Interviewer: What surface does this minibinder cover on its target, the NIF system FeS cluster assembly NifU C-terminal domain-containing protein?

The target sequence is: MLSPQEVNKSLDDIRPYIEADGGYLEFVEIDYNLDENIRMYYGVREKEEAAVVKVRLHGACSTCVMSAQTLKMGIERHLTTHFPEIVGVIQVE

The starting binder is: MSRTRIYFIKLFLEDVKNDDDVDEILEFLLDNVGDSDDFDIIADIIEEAISEATSSVQRELLLEILTEFTERFEERFNQ

Backbone model:
């Protein structure tokens, strides 16, 4: 199982860019208890170990400059590249 | 073009492995190109990734991305 420290260390590669754009990326949690809707959305097979990372973006300037979808896609690609267990990223309010 | 967007573009290109990745990357690139200056920046990034590609499969996928991105941008820009 991944630790918050491992995920945050990876997210630190992104944070300087987000901070330069006027934002702050908060790590919320790693969710290993994916419900059926989430598993279907990410195409996760039965009995496959999978996690979603929940994040929160702070900063009005980053929201204005970059769409929520663009930010989600970029963070998702970063984490799924480094952690095979991670299938996606969810931005929470 | 912001540094976050440039970082994400490079990240997507460096790890392209299949046609599904190509479709995802094209969607991302087209969401992040607003004018011909953006196109030139993105095209240069793709060309650099092609020169750095580690396999012929990856290089072919990157060439496909450059071709499709150029075609779709020209279609939109000429509208």
């Amino acid at each position: 199982m991944l630790s918050p420290q491992e995920v945050n260390k990876s997210l630190d590669d992104i944070r300087p860019y987000i901070e330069a754009d006027g934002g702050y990326l908060e790590f919320v949690e790693i969710d290993y208890n994916l419900d059926e809707n989430i598993r279907m959305y990410y195409g996760v097979r039965e009995k496959e170990e999978a996690a979603v990372v929940k994040v929160r973006l702070h900063g009005a300037c980053s929201t204005c400059v970059m769409s929520a979808q663009t930010l989600k896609m970029g963070i998702e690609r970063h984490l799924t590249t480094h952690f095979p267990e991670i299938v996606g990223v969810i931005q929470v309010e | 073009m912001s540094r976050t967007r440039i970082y994400f573009i490079k990240l997507f290109l460096e790890d392209v492995k299949n046609d599904d990745d190509v479709d995802e990357i094209l969607e991302f690139l087209l969401d992040n190109v607003g004018d011909s200056d953006d196109f030139d920046i993105i095209a240069d990034i793709i060309e650099e990734a092609i020169s750095e590609a580690t396999s012929s499969v990856q290089r072919e996928l990157l060439l496909e991305i450059l071709t499709e991105f150029t075609e779709r941008f020209e279609e939109r820009f000429n509208q």

Designer: It lies mainly across two helical stretches of the target, one carrying I14, Y17 and D21, the other T70, M73, G74, R77 and H78, with M66 on a nearby loop. The binder meets them with its first two helices. All structures and binding effects here are inferred by computation, not measured.

Interviewer: In the first trial, is F12→Y predicted to improve on the starting binder?

Designer: No, it is roughly equal, so the parent sequence, the best design so far, stays. Binder F12, in helix 1, rests against target M73, G74 and R77. Tyrosine keeps R77 and trades the other packing for a hydrogen bond to the M73 backbone, apparently an even exchange.

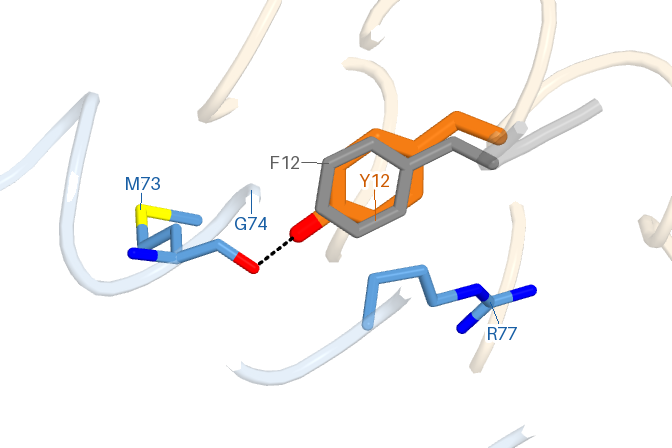
F12→Y beside target M73, G74 and R77, with the old side chain gray, the new one orange and target residues blue. Throughout, dashed lines are the polar contacts of just the one model drawn; the text goes by what most predictions agree on, which may be fewer bonds.

Interviewer: How would you classify the effect of N32→Y on binding?

Designer: Predicted binding decreases. Binder N32, in helix 2, only grazes target T70. The tyrosine variant cannot be placed reliably, so contacts offer no explanation.

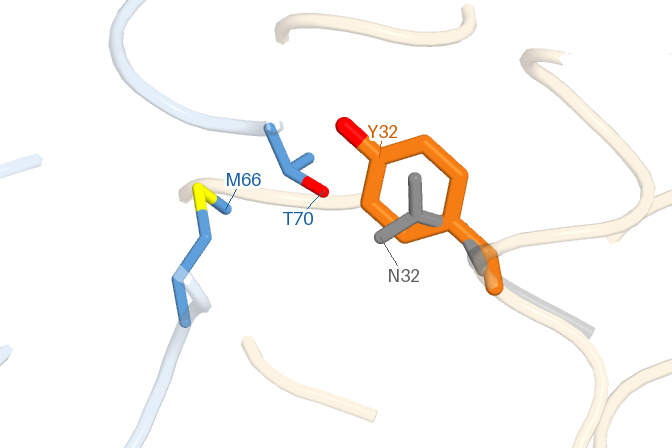
N32→Y beside target M66 and T70.

Interviewer: Does R5→L disrupt association with the target?

Designer: No, it is predicted to promote association, and it enters the parent sequence. Binder R5, in helix 1, hardly reaches target M66, whereas leucine packs against it, and binder F8 now does too. A nonpolar side chain probably suits that methionine better than a charged one.

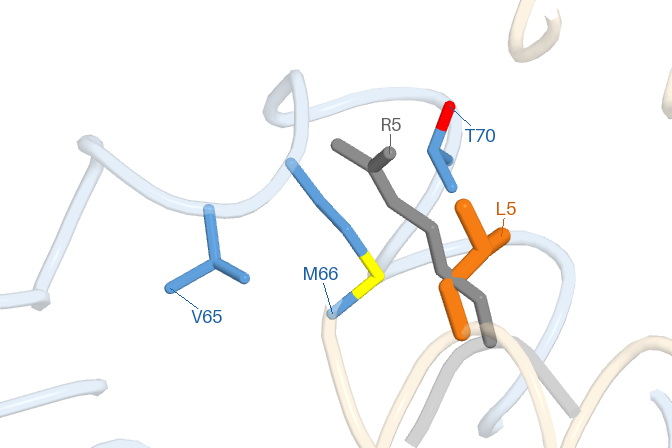
R5→L with target V65, M66 and T70.

Interviewer: I wonder whether T4→E makes this a weaker binder.

Designer: Yes, far weaker in the prediction. Binder T4, early in helix 1, hydrogen-bonds to target D21 and the backbone of Y17 and I18, while nestling against Y17, I18 and M66. The glutamate variant has no dependable structure, but a longer, negative side chain plausibly fits poorly and repels target D21.

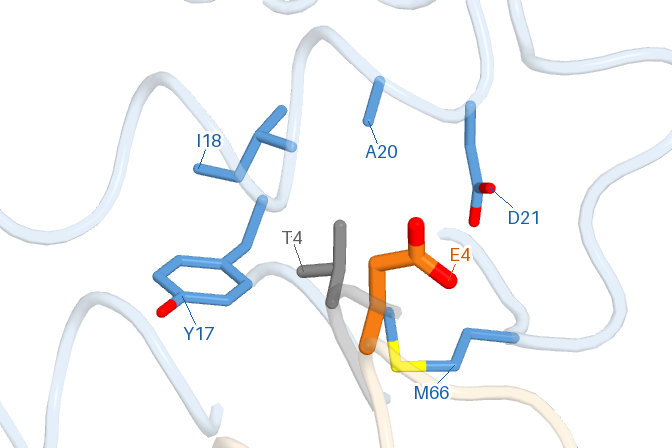
T4→E among target Y17, I18, D21 and M66.

Interviewer: What's the binding outcome of F8→Y?

Designer: A large predicted reduction. Binder F8, in helix 1, sits among target I14, M66, L71 and G74. How the variant docks is uncertain, but this nonpolar pocket may have neither room nor a hydrogen-bond partner for the added hydroxyl.

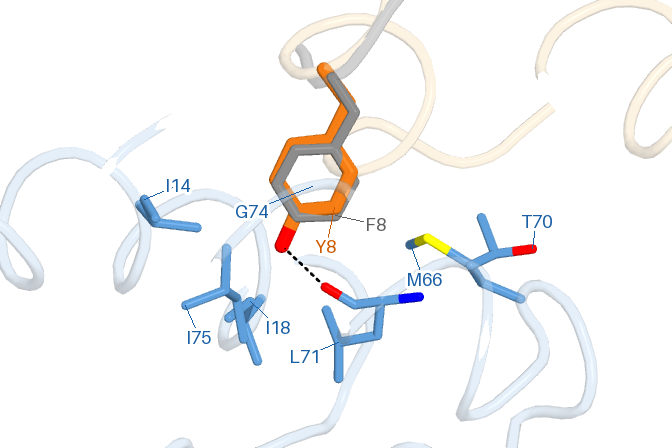
F8→Y among target I14, M66, L71, G74 and I75.

Interviewer: Is I25→T expected to improve on the parent sequence?

Designer: Yes, and it is carried forward. Neither residue at this helix 2 position keeps steady contact with the target, and binder F12 loses its contact with target G74. The contacts don't explain the gain.

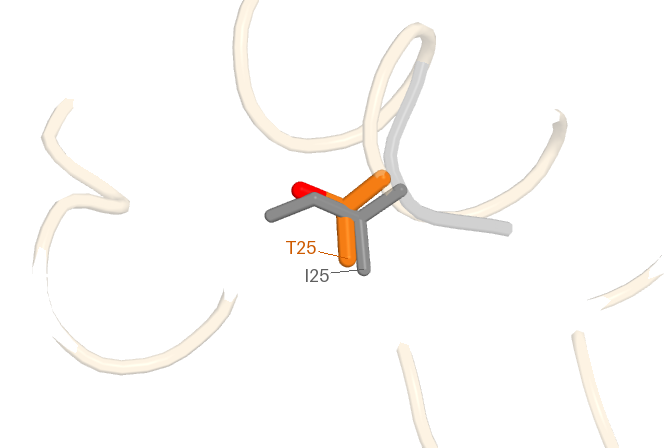
I25→T, with no target residue close enough to draw.

Interviewer: With F28→I, is binding increased, decreased or unchanged?

Designer: Decreased, as modelled. Binder F28, in helix 2, spans target T70 and M73, while isoleucine reaches only M73. Despite some new packing elsewhere, the salt bridge from binder D21 to target R77 also goes. The broad ring seems to cover this patch better.

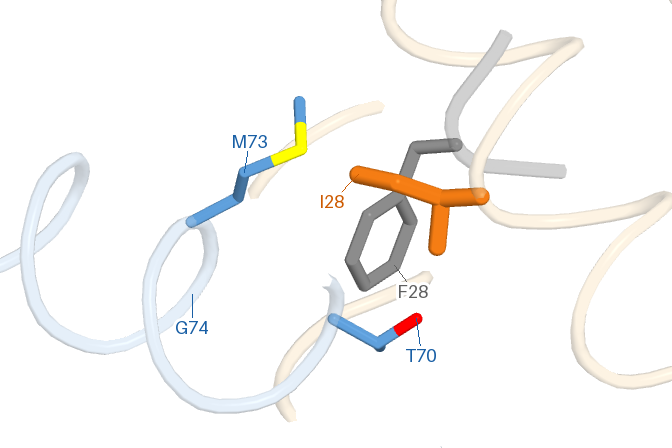
F28→I beside target T70, M73 and G74.

Interviewer: On the current parent sequence, does N32→Y disrupt association?

Designer: Yes, predicted association suffers. Binder N32 now lies against target T70 and hydrogen-bonds to it, whereas tyrosine only brushes V65 and T70. Binder D31 picks up a hydrogen bond to T70, but the compact amide appears to be the better fit.

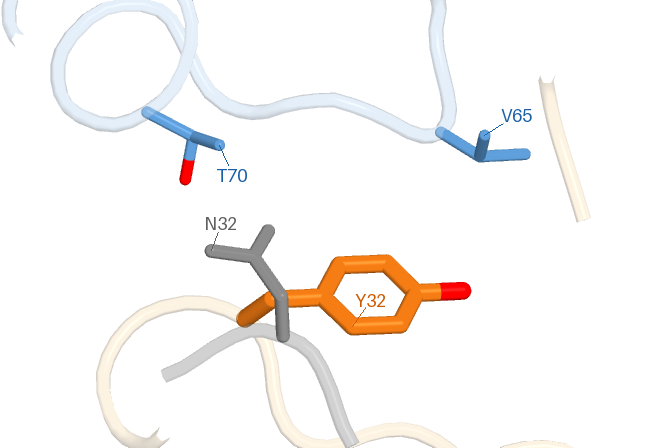
N32→Y with target V65 and T70.

Interviewer: Could you tell me whether F12→M weakens binding?

Designer: Yes, it is computed to be weaker. Methionine keeps phenylalanine's contact with target R77 but loses M73, and binder D21 loses its salt bridge to R77. An aromatic ring may hold that arginine in position better than a flexible chain does.

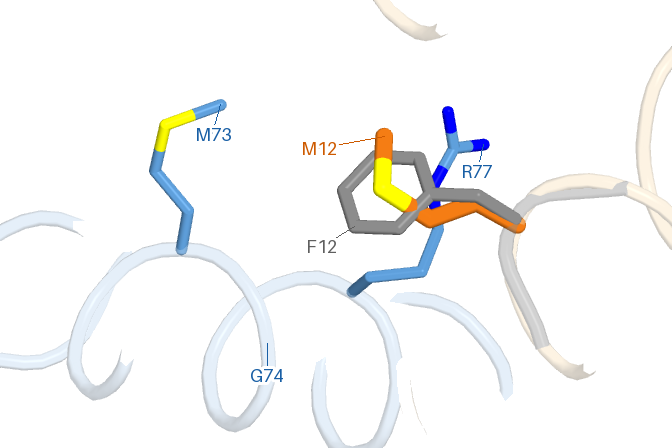
F12→M beside target M73, G74 and R77.

Interviewer: What comes of T4→I?

Designer: A reduction in predicted binding. Isoleucine preserves the packing against target Y17, I18 and M66 but gives up threonine's hydrogen bonds, and binder R3 loses its hold on target A20 and D21. Both side chains are beta-branched, which suggests that threonine's hydroxyl matters here.

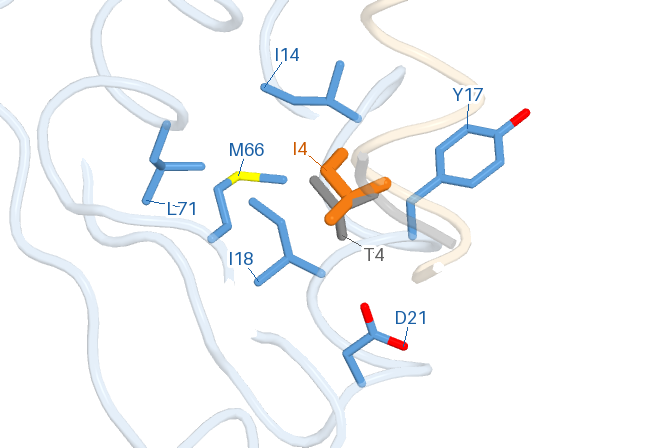
T4→I among target Y17, I18, D21 and M66.

Interviewer: Is L5→D predicted to be an improvement?

Designer: No, a large step backward. In this parent sequence, binder L5 only skims target M66 and T70. Aspartate actually packs against M66, while binder N32 loses its contacts with T70. The likely cost is stripping water from a charge beside a nonpolar residue.

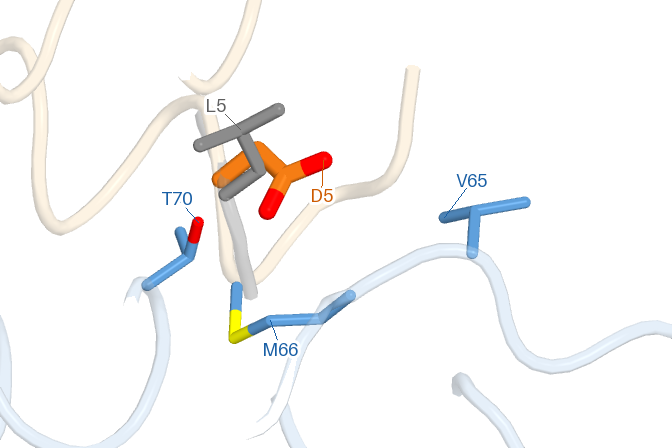
L5→D with target V65, M66 and T70.

Interviewer: How do you classify the substitution R3→S?

Designer: Predicted binding is essentially unchanged, so R3 stays. In helix 1, binder R3 leans on target A20 and hydrogen-bonds through its backbone to target D21. Serine keeps that bond and adds others to D21 and the Y17 backbone, but loses A20. The changes may offset each other.

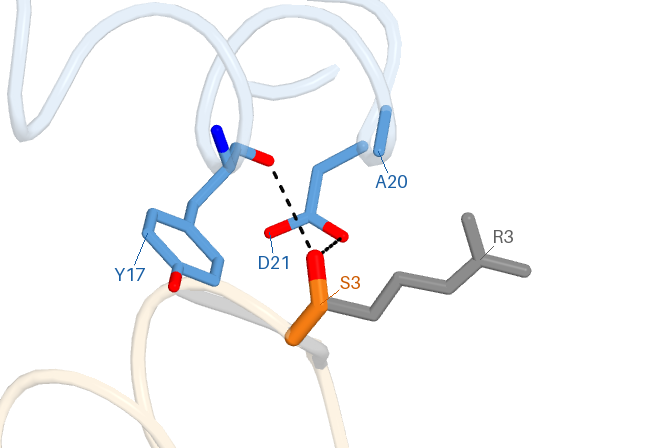
R3→S beside target Y17, A20 and D21.

Interviewer: Does L5→Y disrupt association?

Designer: No, modelled association is about the same, and leucine stays. Tyrosine lies more fully against target M66 and T70, and further contacts appear, including binder F8 with target I75. Given the arginine and aspartate results, being uncharged may matter more here than extra contact.

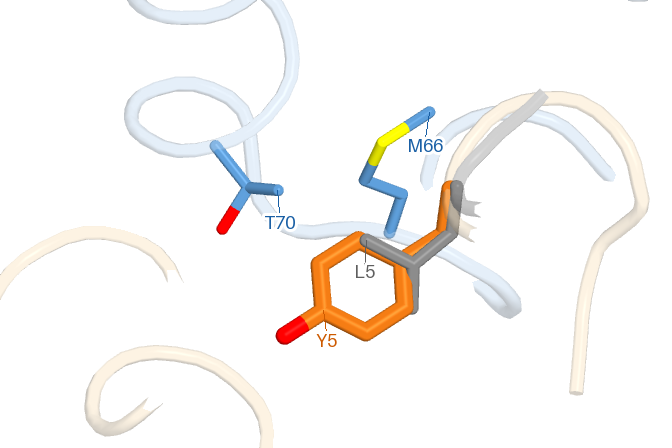
L5→Y with target M66 and T70.

Interviewer: I wonder whether D15→L makes a weaker binder.

Designer: It is predicted to be far stronger, in fact, and joins the parent sequence. Binder D15, in helix 1, forms a salt bridge with target R77. Leucine keeps the backbone hydrogen bond to R77 and instead packs against R77 and T81. Binder E24 also loses its bridge to R77, while binder Y7 gains a hydrogen bond to target H78 and F8 reaches target I75. Covering the nonpolar parts of arginine and threonine probably repays more than the lost salt bridges.

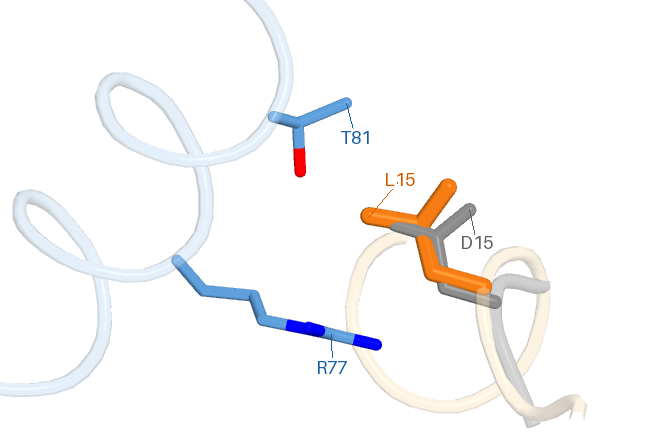
D15→L beside target R77 and T81.

Interviewer: What's the outcome of Q58→K?

Designer: No meaningful predicted shift, so it is not kept. Neither side chain at this helix 4 position steadily touches the target, though binder F8 loses its contact with target I75.

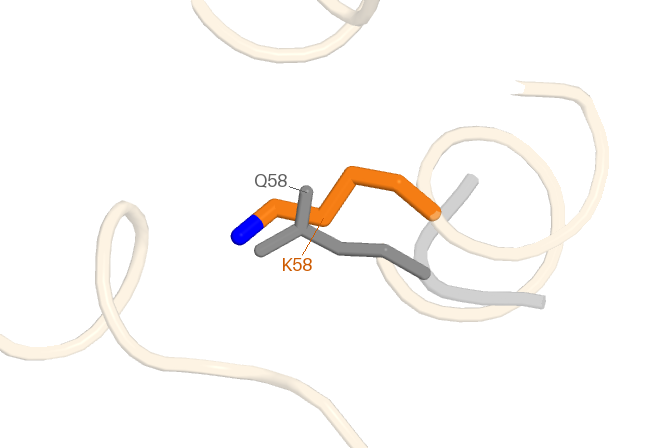
Q58→K, with no target residue near enough to show.

Interviewer: With L15 in the binder, is F12→Y predicted to be an improvement?

Designer: No, roughly equal again, and phenylalanine stays. Tyrosine keeps target R77 and loses M73, while binder S2 gains contact with target V65. Methionine also loses M73 yet fares worse, so the ring seems more important than that particular contact.

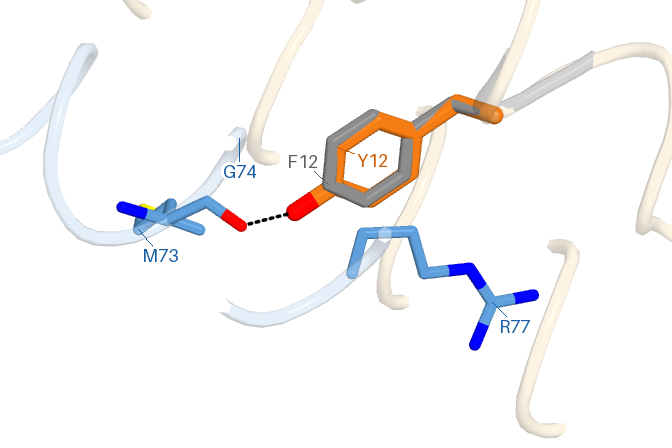
F12→Y with target M73, G74 and R77.

Interviewer: Which design is best overall?

Designer: The one carrying R5→L + I25→T + D15→L. It is predicted to bind far better than the start, and its interface is modelled with confidence.

Its sequence is: MSRTLIYFIKLFLELVKNDDDVDETLEFLLDNVGDSDDFDIIADIIEEAISEATSSVQRELLLEILTEFTERFEERFNQ

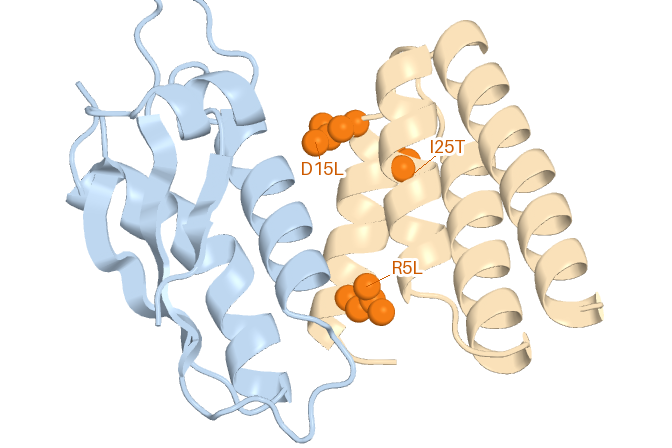
The final complex, with the target pale blue, the binder pale orange and the side chains that differ from the start as orange spheres.

Interviewer: So what does this target want from a binder?

Designer: The predictions favor an interface carried mainly by helix 1. Binder position 4 calls for threonine, hydrogen-bonding to target D21 and the backbone of Y17 and I18. Position 8 calls for phenylalanine in the pocket of target I14, M66, L71, G74 and I75. Position 5 prefers an uncharged leucine or tyrosine near target M66, position 12 an aromatic ring against target R77, and position 15 leucine over target R77 and T81. Binder Y7 and L11 also line the interface, but no trial varies them.

On helix 2, the predictions favor phenylalanine at 28 across target T70 and M73, asparagine at 32 beside T70, and, for unclear reasons, threonine at 25. They argue against charge at 5, glutamate or isoleucine at 4, tyrosine at 8 or 32, and giving up the rings at 12 and 28.